Redesigning a Minibinder for a Godonkavirus Minor Tail Protein

The target was a minor tail protein from Godonkavirus, or possibly one domain of it. The binder was a helical protein of 94 residues.

Target sequence: MIVELNRLDVRYVDDIIEMQGPRWYQDRDGDIWQTRLVDGNVQVRMIRQTGKWYSNDTPWHAISEWLDDSARHRRYAPYVVVRSLPEDTPEWLHTNFRKTIAYLQGE

Starting binder sequence: SSFLDIIKRMNDEDIDEFMEFSVNYLSADTAEEKKAVLEATIANAKSPVVREFAQKMYDFLFGGGGSENPAQDAADLARIMALIEDSFYYGAPQ

This is the structural model for those sequences.
């Protein structure tokens, strides 16, 4: 359940090359993109397409690899920052988080 | 209670709510936004343990003093949050 905000300050970008990380974005079609930082460089991957979650081993790509197709990238705009977990969050993400907490609990 | 002591008291329901808090916090862009996430969690989280973690984090990051061991709290918090971030983007620890 998402907490409703009366004056939602929607954070979004109009192109993949504008994405920052680490975070999640939802595009116009409802598909979900994940970003992360590696040595200060943003990497991106689509982790949900057409209602289907991809696995944790989905490859990451440098955001610079998208520079050549900006018209396609703007086609799915806006890319809105995901502010809360979707109800259908994939099991591998819950598993990773629970494993991490269990690791900390065992210390 | 240390940050780690609080983590150790979480049951499955606490962990689920802590996951939601973690995503919200890590998704915030600015110190002001992160502060607001902590304030909202302190006020609204259903889990007392999650509220306790958020309160300690708020006091440590934005409050004035009061930590009995600031160096340890800083190290613990940094390590905990780094592992949580890893779980979302890089993988769970072994």
């Amino acid at each position: 359940m998402i907490v409703e905000l009366n004056r939602l300050d929607v954070r979004y970008v109009d192109d993949i090359i504008e994405m920052q990380g680490p975070r999640w974005y939802q595009d116009r079609d409802g598909d979900i993109w994940q970003t992360r930082l590696v040595d200060g460089n943003v990497q991106v991957r689509m982790i949900r397409q057409t209602g289907k979650w991809y696995s944790n081993d989905t490859p990451w790509h440098a955001i610079s690899e998208w520079l050549d197709d900006s018209a396609r990238h703007r086609r799915y705009a806006p890319y809105v920052v995901v502010r809360s977990l979707p109800e259908d969050t994939p099991e591998w993400l819950h598993t990773n988080f629970r494993k991490t907490i269990a690791y900390l609990q065992g210390e | 209670s240390s940050f780690l002591d609080i983590i150790k008291r979480m049951n499955d329901e606490d962990i689920d709510e802590f996951m939601e808090f973690s995503v919200n916090y890590l998704s915030a862009d600015t110190a002001e936004e992160k502060k607001a996430v902590l304030e909202a969690t302190i006020a609204n989280a259903k889990s007392p343990v999650v509220r306790e973690f958020a309160q300690k984090m708020y006091d440590f990051l934005f409050g004035g003093g009061g930590s009995e061991n600031p160096a340890q709290d800083a190290a613990d918090l940094a390590r905990i949050m780094a592992l949580i971030e890893d779980s979302f983007y890089y993988g769970a620890p072994q």

The site centered on a target helix bearing the nonpolar residues L93, F97, I101 and L104. Nearby strands and loops offered P22, W24 and L85, along with the arginines R11, R23 and R83. The binder met this surface mainly through its second and fifth helices. All structures and outcomes here came from computation, and no affinity was measured. Each round applied one or more substitutions to the running best, initially the starting design.

In round 1, L4->I did not alter the predicted association with the target. Leucine in the binder's first helix had rested against target L104, whereas isoleucine, branched nearer the backbone, only grazed L104 and E107. This contact apparently contributed little, and the starting design was retained.

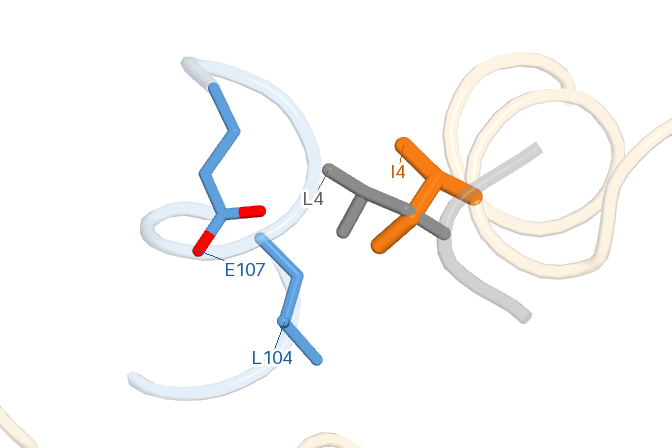
L4->I near target L104 and E107, with the old side chain in gray, the new one in orange and target residues in blue. Here and below, any dashes link polar atoms that lie close in one sampled model; some don't hold up in repeat predictions, and the text doesn't count them.

Round 2 introduced N24->H/G91->P/P93->I, giving a binder likely on par with the running best. Histidine in the second helix settled against target R83, which asparagine had only brushed. In the binder's tail, the new proline reached target N56, but isoleucine lost the old proline's contacts with T100 and Y103, and binder A92 left N96 and K99. Gains may have offset losses, and nothing was carried forward.

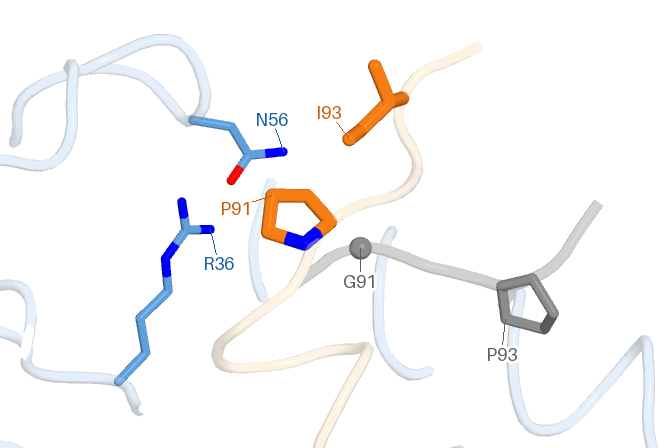
P93->I and G91->P with target R36 and N56, the old binder laid onto the new pose.

In round 3, the binder carrying L4->Y/V23->P showed no change in predicted affinity. Tyrosine kept the contact with target L104 and extended to E107, forming a hydrogen bond. Proline, although usually disruptive in a helix, lay against target L85 as valine had. Backbone hydrogen bonds to target N96 and R36 disappeared elsewhere, and the starting design stayed in place.

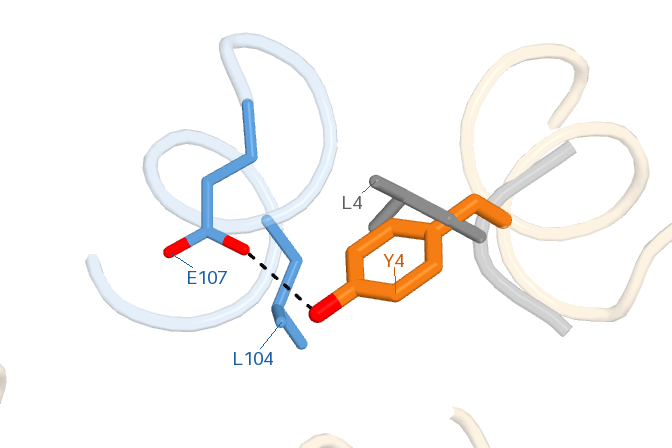
L4->Y beside target L104 and E107.

For D12->M/L83->A in round 4, the computed verdict was neutral. Methionine in the second helix lay along target R98, where aspartate had made no steady contact. Alanine in the fifth helix still touched target L104 but no longer reached Y103. A large side chain at binder position 83 thus seemed dispensable, although methionine may have compensated. Neither substitution was kept.

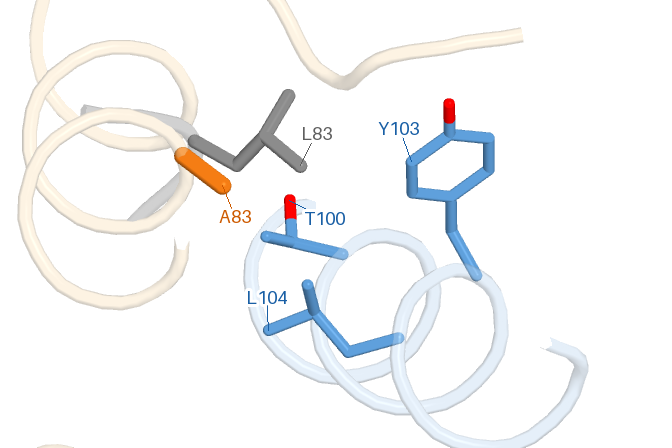
L83->A with target T100, Y103 and L104.

In round 5, S27->Y/D29->E/L83->M left the modelled association essentially unchanged. Tyrosine at the end of the second helix leaned on target R83. Glutamate in the following loop preserved aspartate's salt bridge with target R11 but lost the one with R23. Flexible methionine added target T100 to leucine's contacts with Y103 and L104. These exchanges brought no net benefit, so the starting design remained the running best.

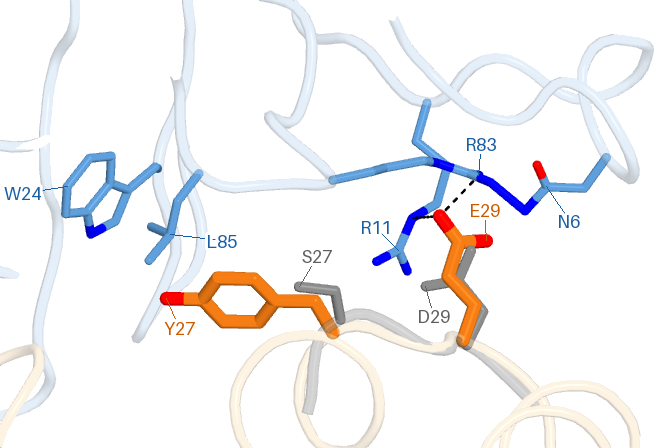
D29->E and S27->Y with target N6, R11, W24, R83 and L85, the old binder laid onto the new pose.

Round 6 tested K8->T/S22->G/S87->Y, which was likely a far poorer binder than the running best. Binder K8 had lain against target Q105, S22 against F97, and S87 against N96 and T100. The variant could not be placed on the target with confidence, so its contacts were unknown. Tyrosine may have been too bulky for the space serine occupied, or glycine may have loosened the second helix, but neither cause was isolated. The set was discarded.

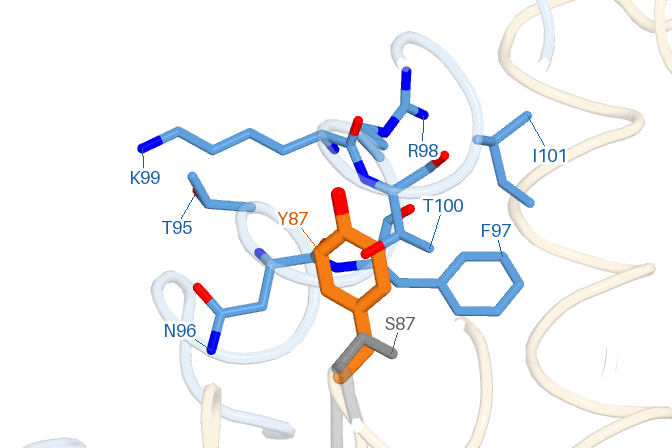
S87->Y beside target residues T95 through I101, the variant laid onto the earlier design's pose.

In round 7, the binder carrying N24->Q/F60->L/Y90->G showed a gain in predicted affinity. Glutamine, like asparagine, only skimmed target R83, and position 60 in the fourth helix made no steady target contact before or after. Glycine, just beyond the fifth helix, gave up tyrosine's contacts with target R36 and L37 and formed a backbone hydrogen bond to N56. Neighboring binder Y89 gained contact with target W60 and a hydrogen bond to the backbone of R23. Glycine's flexibility may have helped Y89 settle, although no single substitution could be credited. This variant became the running best.

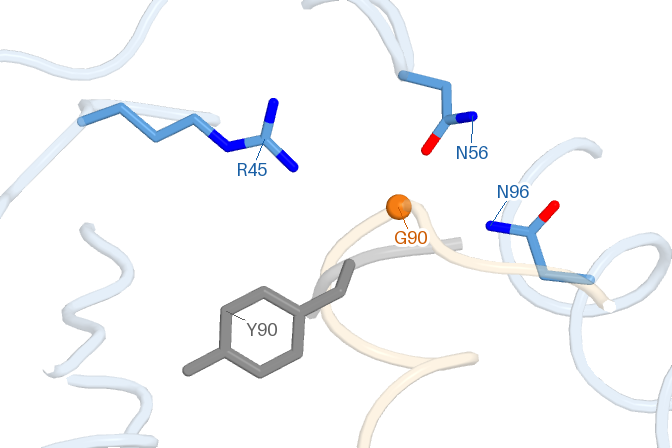
Y90->G with target R45, N56 and N96, the old binder laid onto the new pose.

For E33->K in round 8, the computed verdict was unfavorable. In the running best, this glutamate in the third helix formed a salt bridge with target R83. Lysine instead brought a positive charge close to R11 and R83, and the hydrogen bond from binder G90 to target N56 was also lost. Replacing attraction with repulsion was the probable cause, and glutamate was retained.

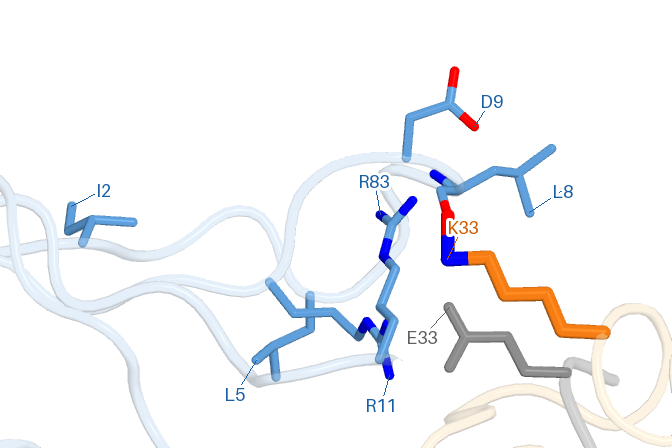
E33->K among target I2, L5, L8, D9, R11 and R83.

In round 9, V23->G/L83->I weakened the predicted association. Valine had sat against target S84 and L85, and glycine made no steady contact. Isoleucine only grazed target T100, Y103 and L104, where leucine had pressed on Y103. Since binder position 83 had tolerated alanine and methionine in other combinations, the missing side chain at position 23 was the more plausible cause, though it was not tested alone. The pair was dropped.

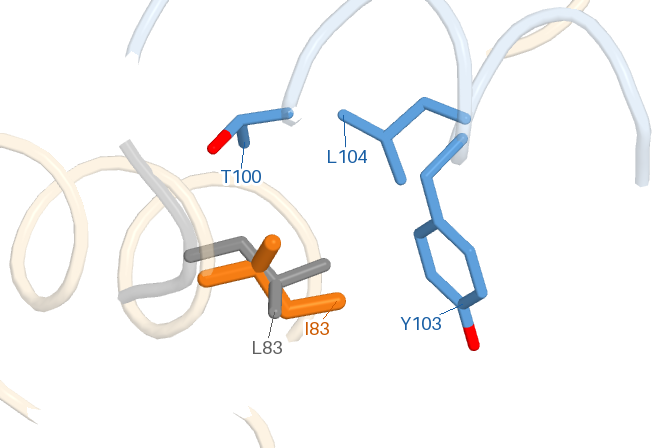
L83->I near target T100, Y103 and L104.

Round 10 made F88->M/Y89->L/Q94->M, likely a poorer binder than the running best. Methionine at position 88 kept the backbone hydrogen bond to target Q34 but lost phenylalanine's contacts with L93 and F97. Tyrosine had spread across target P22, R23, W24, Q34 and W60, whereas leucine reached only P22 and had no hydroxyl for hydrogen bonding. The binder's terminal residue had little contact in either form. Losing the broadly engaged tyrosine probably mattered most, and the running best stood.

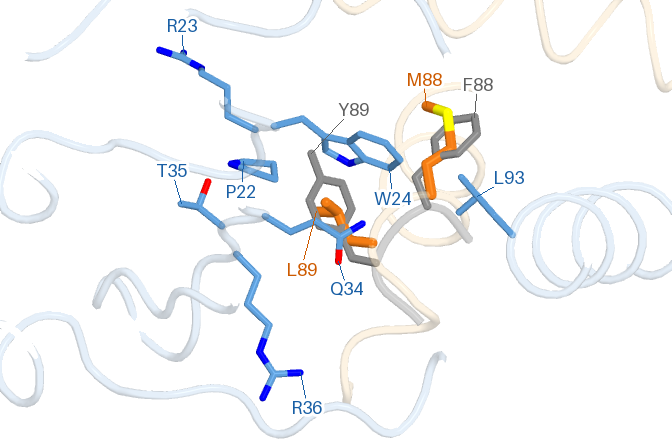
Y89->L and F88->M with target P22, R23, W24, Q34, T35, R36 and L93.

In round 11, the binder carrying M19->P/E33->D had about the same predicted affinity as the running best. Methionine in the second helix had touched target L85, L93, H94 and F97, while proline reached only F97. Aspartate kept the negative charge but exchanged the salt bridge with target R83 for contact with L8. New hydrogen bonds from binder E20 to target S84 and L85 may have compensated, although the contacts did not fully explain this tolerance. Neither substitution was adopted.

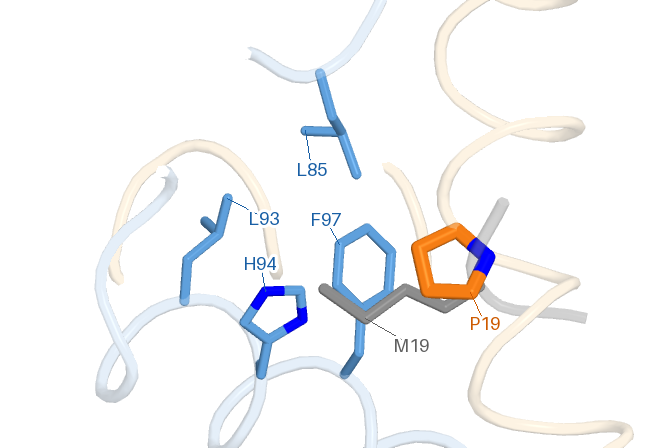
M19->P with target L85, L93, H94 and F97.

For D12->G/F88->N in round 12, the computed verdict was favorable. Glycine surrendered aspartate's salt bridge and backbone hydrogen bond with target R98. Asparagine lost the aromatic contacts with target L93 and F97, but position 88 now made backbone hydrogen bonds to W24 as well as Q34. Binder Q24 also engaged target V3, and binder E33 touched target L8. A small resettling of the binder may have outweighed the losses, but the two effects could not be separated. Both substitutions entered the running best.

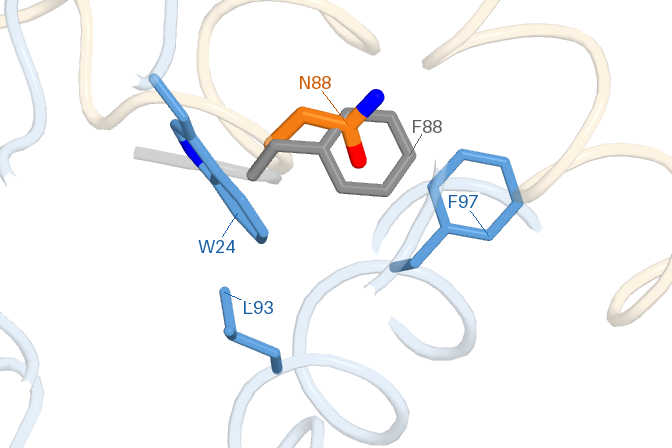
F88->N with target W24, L93 and F97.

In round 13, F18->E greatly weakened the predicted association. Phenylalanine in the second helix had nestled against target F97 and I101, and with glutamate no reliable binding arrangement emerged. Burying a carboxylate against nonpolar side chains strips away its water without supplying a partner, which could explain the size of the effect. Phenylalanine was kept.

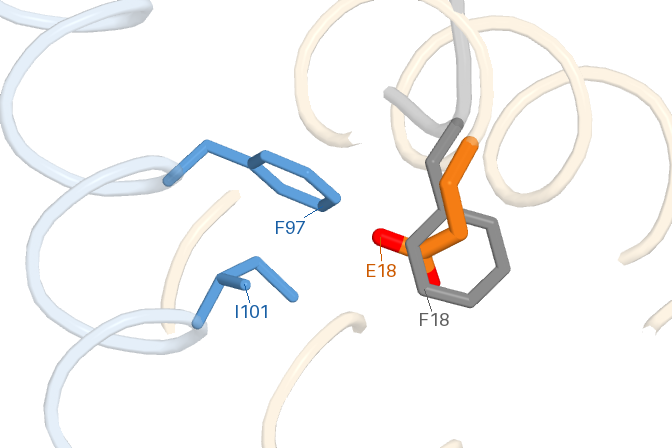
F18->E beside target F97 and I101, the variant laid onto the earlier design's pose.

Round 14 made V23->F, giving what was likely a far better binder than the running best. Valine had reached only target S84 and L85, whereas phenylalanine also covered W24, V82 and R83. Binder S27 gained a hydrogen bond to the backbone of target R83, and binder D29 a salt bridge with its side chain. The ring apparently filled space that valine, proline and glycine had left open. This variant became the running best.

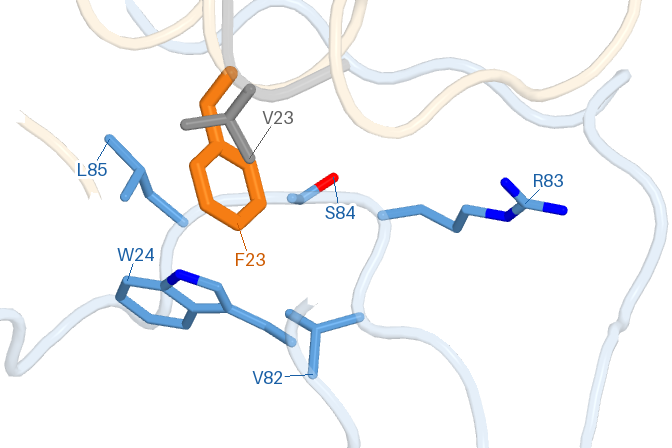
V23->F with target W24, V82, R83, S84 and L85.

In round 15, the binder carrying L4->M showed no change in predicted affinity. Methionine rested on target L104 just as leucine had. Together with the isoleucine and tyrosine variants, this suggested a position that accepted varied hydrophobic shapes. Leucine stayed.

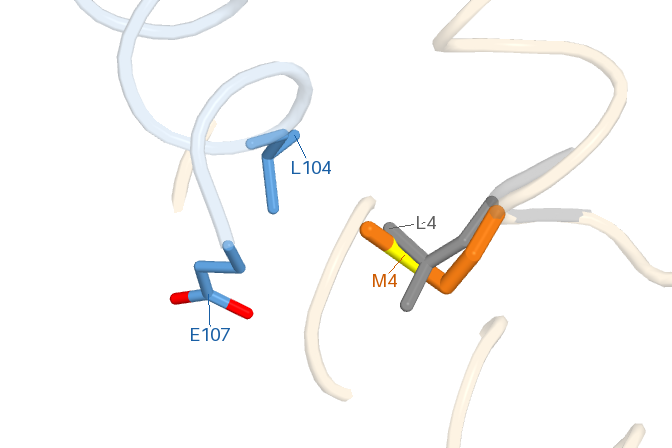
L4->M near target L104 and E107.

For D29->E/I84->R in round 16, the computed verdict was unfavorable. Glutamate retained salt bridges with target R11 and R23 but lost R83, and binder S27 lost its hydrogen bonds to that same arginine. In the fifth helix, the new arginine still touched target F97 but put a charge where isoleucine had offered a nonpolar surface. Either could have been responsible, since glutamate had been tolerated in round 5, but before this network around target R83 had formed. The pair was not kept.

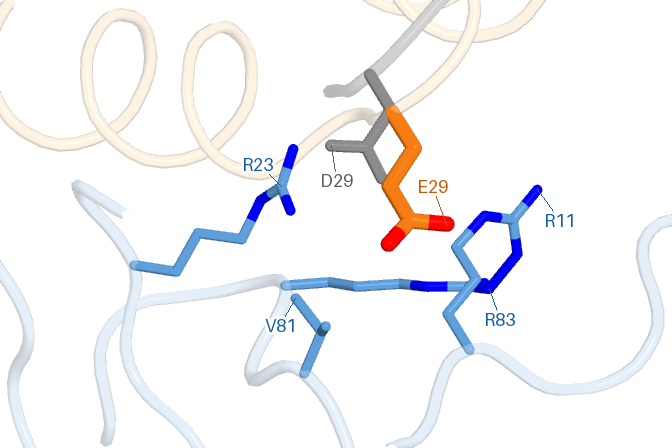
D29->E with target R11, R23, V81 and R83.

The best design overall was that of round 14, carrying D12->G/V23->F/N24->Q/F60->L/F88->N/Y90->G. It was predicted to bind far better than the starting design, with a confidently modelled interface.

Final binder sequence: SSFLDIIKRMNGEDIDEFMEFSFQYLSADTAEEKKAVLEATIANAKSPVVREFAQKMYDLLFGGGGSENPAQDAADLARIMALIEDSNYGGAPQ

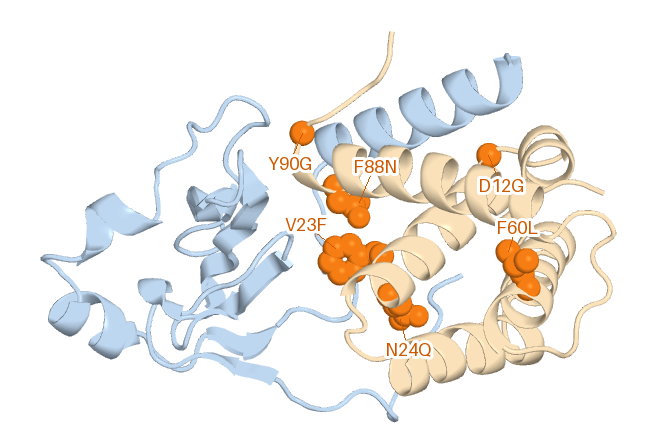
The final complex, with the target in pale blue, the binder in pale orange and side chains differing from the start as orange spheres.

The predictions favored a binder that covered target F97 and I101 with nonpolar side chains, notably phenylalanine at position 18, supported by I15 and probably I84. They favored a large aromatic ring at binder position 23, against target W24 and the V82 to L85 stretch. Less directly, they supported tyrosine at binder position 89, spanning target P22, W24, Q34 and W60, with asparagine and glycine on either side. Acidic residues at binder positions 29 and 33 suited the target's R11, R23 and R83, while positions 4 and 83 appeared fairly permissive. The clearest features to avoid were a negative charge at binder position 18 and a positive one at 33. Glycine at 22 or 23, bulk at 87, arginine at 84 and leucine at 89 also accompanied predicted losses, but only in combination with other substitutions.